Side-chain swaps in a minibinder against a DUF3310 domain-containing protein

The target was a DUF3310 domain-containing protein from Fromanvirus, modelled with this sequence: MTDIINEPDHYKAGGLEAIDVLEAFFPDDPLGWQVGKYILRYKKKNGLEDLQKAEVYLKRLIAKLTPEPPVETPREPRVWDSLLYVPFTVRVVDEDRDIWSYRQPEGWGYARRQGNWMRARYDLTNYCGPFTEMLDG

The starting design was a 68-residue minibinder: RHLDMTNPSGLTADDLAYLLQQFDALREEAKTVSPGERAENRRQFRQTFENIRALEHSLDERARAAGQ

Folding the sequences together gives this model.
């Protein structure tokens, strides 16, 4: 994100700017955003190195979408400071008792226990935490 | 504009639209805030988001009760 703003010439093609494309397709998906950034840039800047960076982020995105194996023994809930690090298959609760879960294609959203799920319309990965894993659901 | 968030059940979908507008404005301000203004901008951003969530939950609760 920062280098798109500071090095814009690597991110323009045919009247399009990468930041507009990335915001349109990945508004609440920072991993997808990074994959897209390096794919859009590699021919203009770092070639193979950018593809390798894209691969790292793509593997992380795939891992977040991959179901975790069933928990065979009781364990303590995991805690994360940011939704960036939470697997997409895991539900978490914040300190305001909102339950967060990921849905395709909307992204992350939140609900009260008895309420409807609502898409988080903004990048909230840095503003809402800590997030505690829900193991009984 | 002043919204009384101590009783969100008196607030409307128009008030939610206003909060969303304020949230977008704070995102735009964040692009140009000075280092000395950054903490206040983040505080306002967090507070506005908390207000949005509270009002969204209130509107949802009212709609579900009406649909029962």
């Amino acid at each position: 994100m920062t280098d798109i703003i500071n090095e814009p010439d690597h991110y323009k093609a045919g009247g399009l700017e990468a930041i507009d494309v990335l915001e349109a397709f990945f508004p609440d998906d920072p991993l997808g955003w990074q994959v897209g950034k390096y794919i859009l840039r590699y021919k203009k800047k770092n070639g193979l190195e950018d593809l390798q960076k894209a691969e790292v982020y793509l593997k992380r995105l795939i891992a977040k979408l991959t179901p975790e194996p069933p928990v065979e023994t009781p364990r303590e809930p995991r805690v994360w400071d940011s939704l960036l690090y939470v697997p997409f298959t895991v539900r978490v609760v914040d300190e305001d008792r909102d339950i967060w879960s990921y849905r395709q294609p909307e992204g992350w959203g939140y609900a009260r226990r008895q309420g409807n799920w609502m898409r988080a319309r903004y990048d909230l990965t840095n503003y809402c935490g800590p997030f505690t894993e829900m193991l009984d659901g | 504009r002043h919204l009384d968030m101590t009783n969100p059940s008196g607030l409307t979908a128009d008030d939610l639209a206003y909060l969303l507008q304020q949230f977008d404005a704070l995102r735009e301000e964040a692009k140009t805030v000075s280092p000395g203004e950054r903490a206040e901008n983040r505080r306002q951003f967090r507070q506005t988001f908390e207000n949005i969530r509270a009002l969204e939950h209130s509107l949802d609760e009212r709609a579900r009760a009406a649909g029962q």

All structures and rankings described here came from computation, and none was measured.

The first step, R27L in the binder's first helix, ranked worse than the starting design, which remained the baseline, the best design so far. R27 had rested against Y122 of the target, whereas the leucine variant could not be placed with confidence. A shorter, purely hydrophobic side chain apparently could not stand in for arginine.

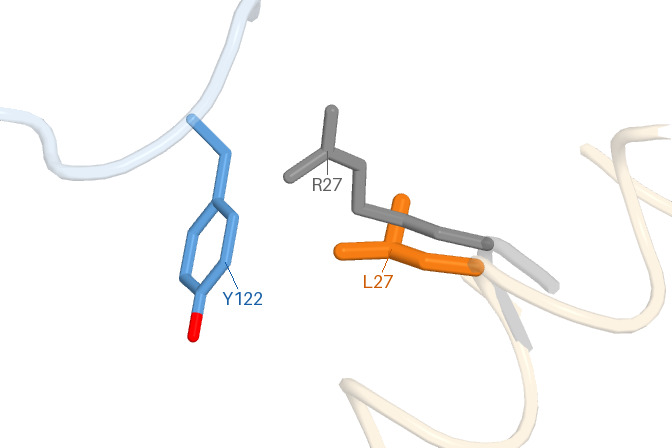
R27L overlaid on the earlier pose beside target Y122, with the old side chain in gray, the new one in orange and the target in blue. Each close-up shows one of several predicted models, with close polar atoms joined by dashes; the discussion ignores those that don't recur across predictions.

R27I was also a predicted loss. With a β-branched residue replacing the arginine next to target Y122, the binding mode was again uncertain. Together, the two swaps suggested that this position needed reach or a polar end group.

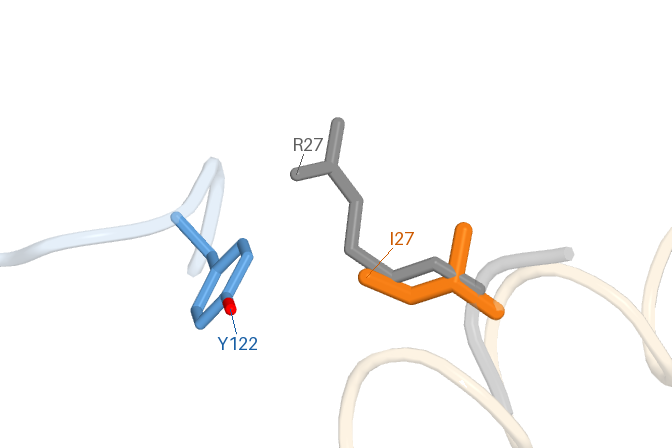
The R27I swap beside target Y122.

In the second helix, H57W ranked far worse. H57 had hydrogen-bonded to target D98 and R112 while fitting against Y110 and A111, and no reliable complex emerged with tryptophan. The indole was probably too large, and it lacks histidine's ability to accept a hydrogen bond at a ring nitrogen.

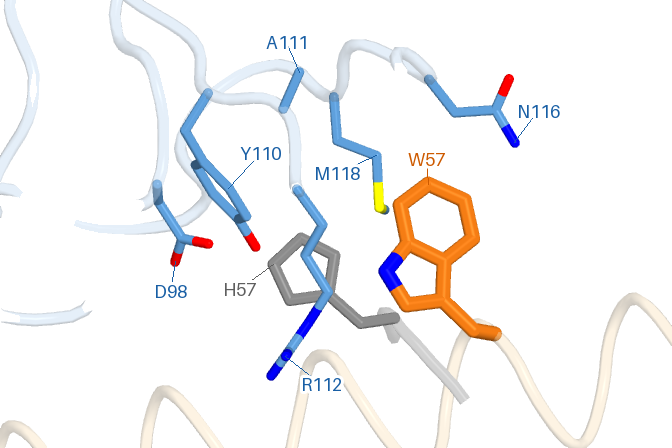
H57W among target D98, Y110, A111 and R112.

D24L, in the first helix, was predicted to be deleterious. The aspartate had formed a hydrogen bond with target Y122, which a leucine side chain cannot do. Losing this polar link may explain why the variant had no well-defined position on the target.

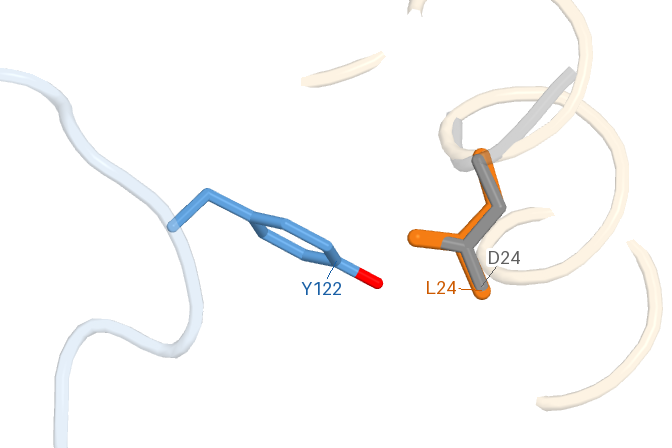
D24L overlaid on the earlier pose, with target Y122.

A large predicted loss followed from E56Q in the second helix. E56 had hydrogen-bonded to target Y110 and lain against M118, but the glutamine variant gave no dependable arrangement. Since the two side chains are nearly the same size, the negative charge, which makes glutamate the stronger acceptor for a tyrosine hydroxyl, was probably what mattered.

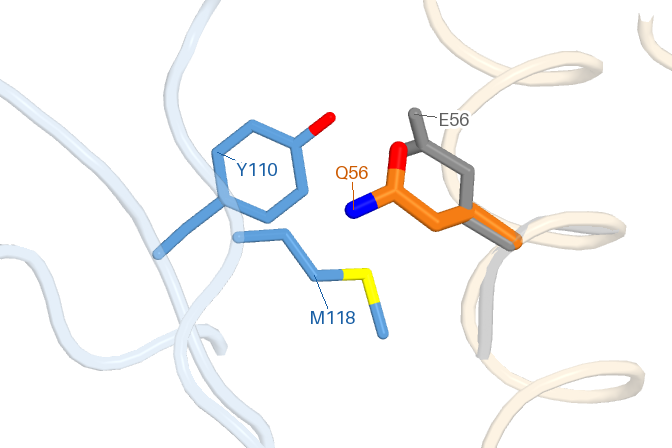
E56Q overlaid on the earlier pose, with target Y110 and M118.

F45L, earlier in the same helix, ranked better and became the baseline. Phenylalanine and leucine both packed against target Y127, so the contacts alone did not explain the gain. The smaller aliphatic side chain may have fitted more easily beside the tyrosine ring while keeping the contact hydrophobic.

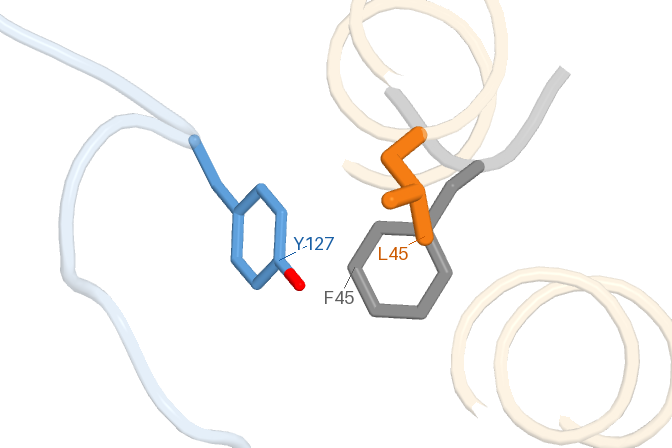
The F45L swap beside target Y127.

Near the binder's C-terminus, R64H ranked worse than this new baseline. The arginine's hydrogen bond to the backbone of target Q114 gave way to a hydrogen bond and packing between histidine and target N116. Binder R42 also gained a bond to the backbone of target N126. These additions evidently did not compensate, which suggested that arginine's longer reach was useful.

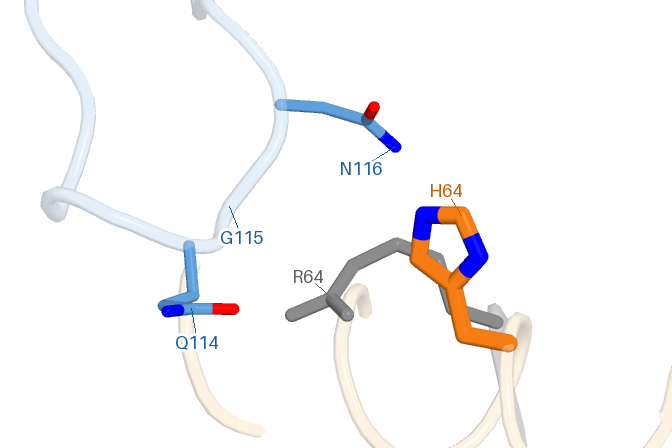
R64H with target Q114, G115 and N116.

H57Y was predicted to be strongly deleterious. In the baseline, histidine bonded to target D98 and nestled against Y110, A111 and R112; with tyrosine, the binder's placement became unreliable. As with tryptophan, a larger aromatic ring seemed unable to reproduce the compact polar fit, even though it carried a hydrogen-bond donor.

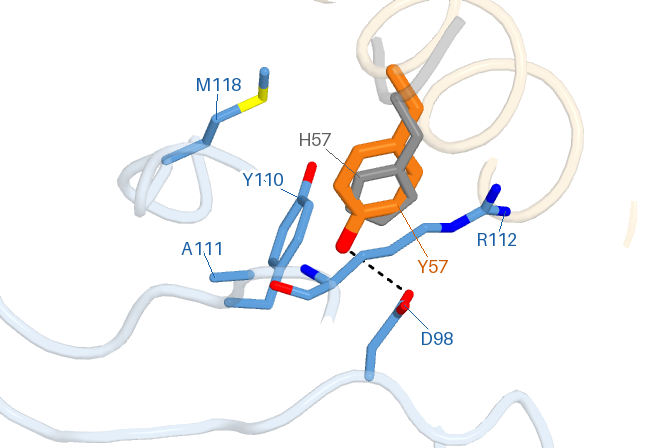
H57Y among target D98, Y110, A111 and R112.

The next step, R53F in the second helix, ranked far worse. R53 had formed salt bridges with target D94, D96 and D98 and leaned on Y110. Phenylalanine offered this acidic cluster neither charge nor hydrogen bonds, a likely reason why no convincing complex was predicted.

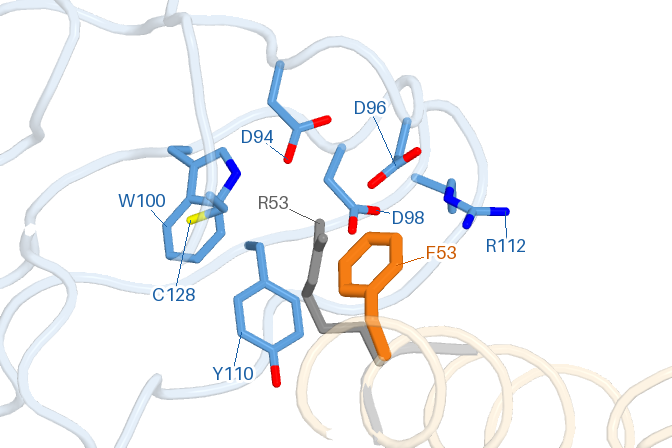
R53F overlaid on the earlier pose, with target D94, D96, D98 and Y110.

F49A, one helical turn away, brought a predicted gain and was carried forward with F45L. The phenylalanine had touched target W100, Y110, L124 and C128, of which alanine retained only L124. Elsewhere, binder F23 gained packing with target D123, binder E50 met target D96, and binder R42 bonded to the backbone of target N126. In the new baseline, binder R53 also lay against target W100, L124 and C128. The bulky ring may therefore have occupied space that the arginine could use to better effect.

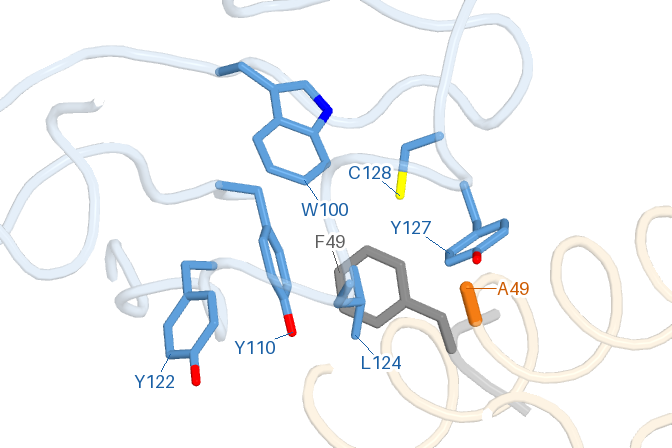
F49A with target W100, Y110, L124 and C128.

R27E was predicted to be neutral and was not kept. By this stage R27 formed a salt bridge with target D123. Glutamate put a like charge near that aspartate, but hydrogen-bonded to and packed against target Y127. Binder F23 gained contact with target Y122, while binder A49 parted from target L124. These changes may have cancelled out, consistent with a position that accepted long polar residues of either charge.

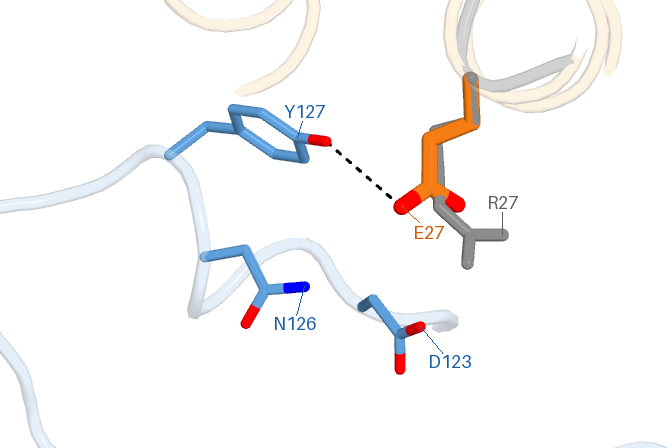
R27E with target D123, N126 and Y127, the earlier binder overlaid on the new pose.

With E56W, the design ranked far worse. The swap removed the glutamate that bonded to target Y110 and touched M118, and left the binding geometry unresolved. Because the similarly sized glutamine had also fared badly, loss of the carboxylate was a simpler explanation than bulk alone.

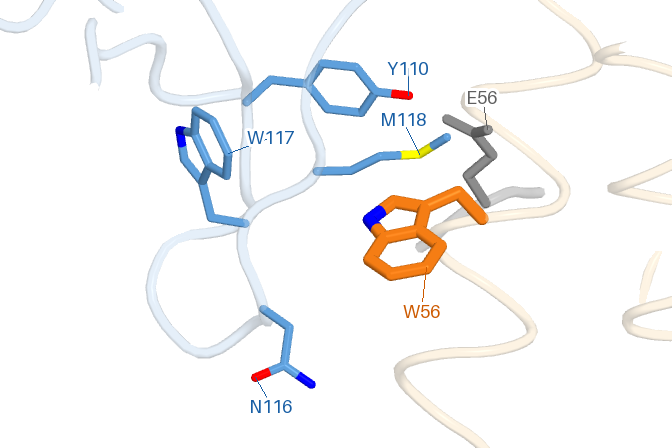
E56W near target Y110, N116, W117 and M118.

L45Y produced a large predicted loss. Leucine had packed against target Y127, whereas tyrosine lay against N126. Binder F23 lost its contacts with target D123, L124 and Y127 and met Y122 instead, while binder R46 and E56 picked up target C128 and R121, respectively. As leucine had also outranked phenylalanine, an aromatic ring at position 45 seemed to disturb the surrounding fit.

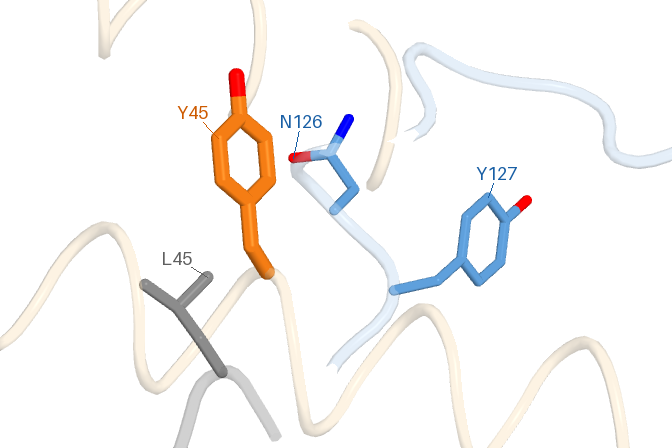
L45Y beside target N126 and Y127.

R53M was predicted to be highly deleterious. The arginine now combined its salt bridges to target D94, D96 and D98 with packing against W100, Y110, L124 and C128. Methionine is flexible and suited to such packing, yet the variant had no trustworthy pose. Like R53F, this pointed to a need for the charged guanidinium group.

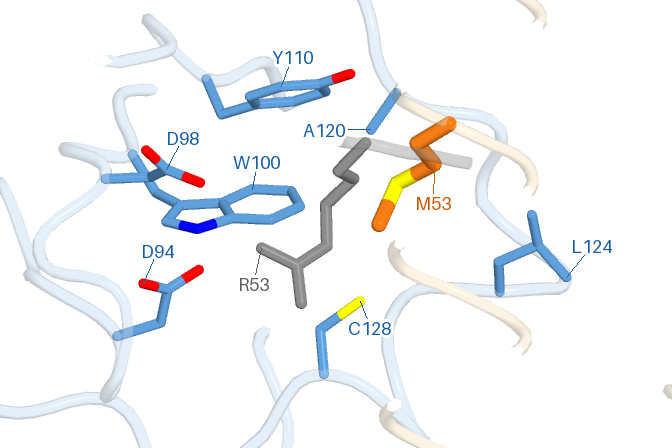
R53M among target D94, D98, W100, Y110, L124 and C128.

R46I, also in the second helix, ranked far below the baseline. Isoleucine preserved the contact with target Y127 but not arginine's hydrogen bond to the backbone of G129. Binder E50 also separated from target D96, and binder R53 from target L124. The backbone bond may have held this stretch of helix against the target.

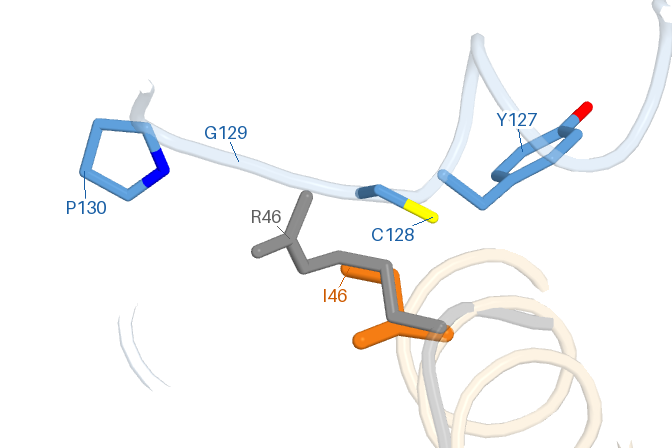
R46I with target Y127, C128 and G129.

The swap I52M, midway along that helix, gave a large predicted loss. Both residues touched target L124, but binder R53 lost its own contact with L124, while binder R46 gained a hydrogen bond to the backbone of target Y127. Such modest changes did not readily account for the size of the loss.

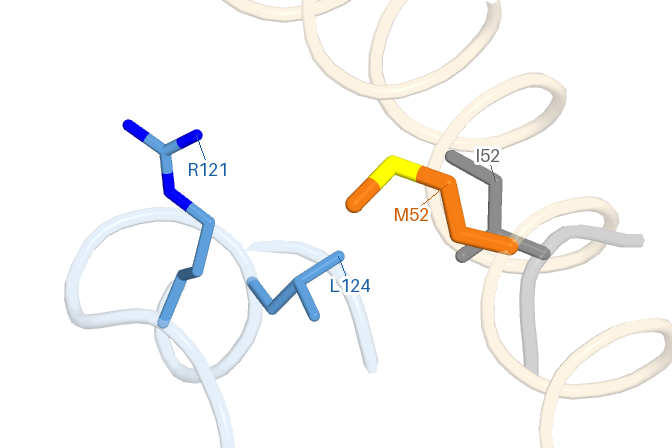
I52M beside target R121 and L124.

I52A likewise ranked far worse. Alanine made no consistent contact with the target, and binder A49 and R53 both lost touch with target L124. Since neither a longer, flexible residue nor a small one served, isoleucine's branched shape may have supported the local packing, possibly within the binder as well.

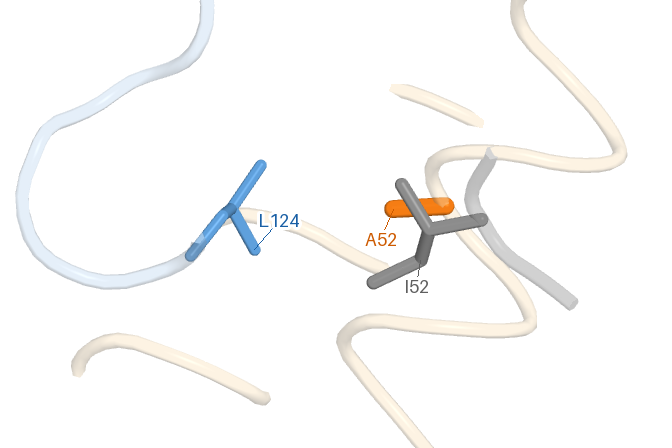
The I52A swap beside target L124.

L20W, in the first helix, was predicted to be beneficial and entered the baseline. Leucine had contacted only target R121, whereas tryptophan spanned R121 and L124. Binder R27 gained a hydrogen bond to target Y127 and ceased packing against D123, and binder I52 and R53 no longer touched target L124. The broad indole probably helped by covering both the arginine and the adjacent hydrophobic surface.

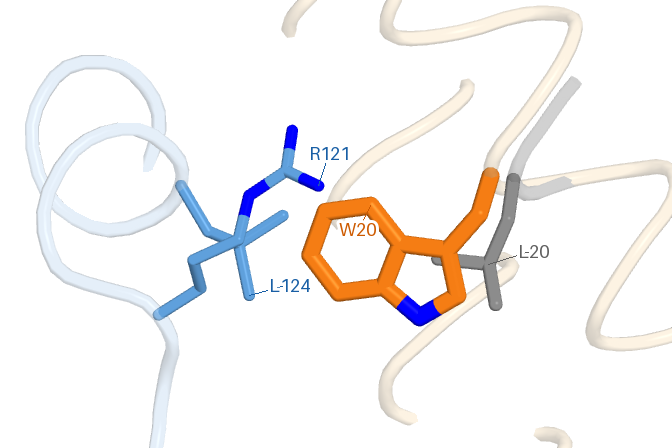
L20W with target R121 and L124.

E50R, in the second helix, left the ranking essentially unchanged and was not adopted. It replaced a like-charge approach to target D96 with a salt bridge. However, binder R27 lost its bond to target Y127, returned to D123 and came near the positive charge of target R121. These effects may have offset each other, or D96, already paired with binder R53, may have had little need of another partner.

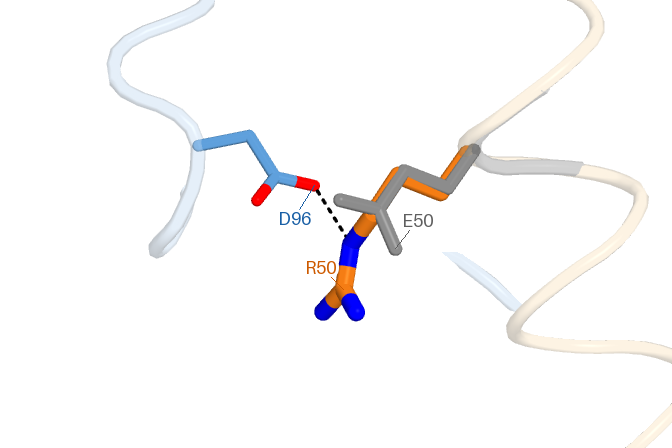
The E50R swap beside target D96.

The best design overall, L20W/F45L/F49A, ranked far better than the start and had a confidently predicted interface. Its sequence was: RHLDMTNPSGLTADDLAYLWQQFDALREEAKTVSPGERAENRRQLRQTAENIRALEHSLDERARAAGQ

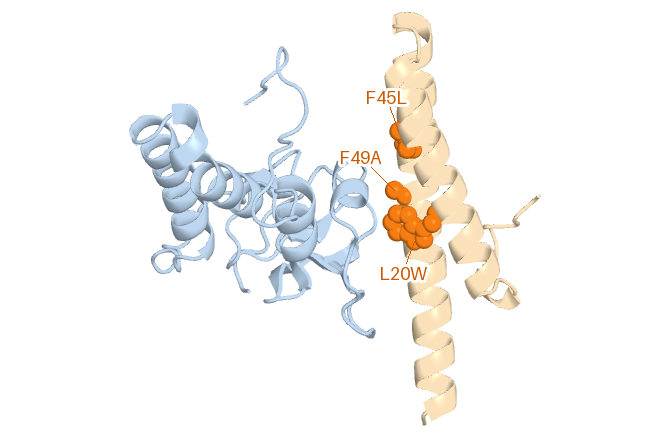
The final complex, with the target in pale blue, the binder in pale orange and the side chains that differ from the start as orange spheres.

Taken together, the predictions favored a binder whose second helix carried specific polar groups. These were arginine at 53 for target D94, D96 and D98, glutamate at 56 for target Y110, and a compact histidine at 57 for target D98 and R112. Arginines at 46 and 64 reached the target backbone at G129 and Q114. Binder R42 and D60 added hydrogen bonds to target N126 and N116, although neither was varied.

Around target R121, L124 and Y127, the predictions favored hydrophobic residues matched in size to each binder position: tryptophan at 20, leucine at 45 and alanine at 49, alongside the unvaried F23. Isoleucine was preferred at 52, although it no longer touched the target in the final model, and positions 27 and 50 tolerated either charge. The changes to avoid were aromatic rings at 45 and 49, larger rings at 57, loss of charge at 53 or 56, and aliphatic replacements for the polar residues at 24, 27 and 46.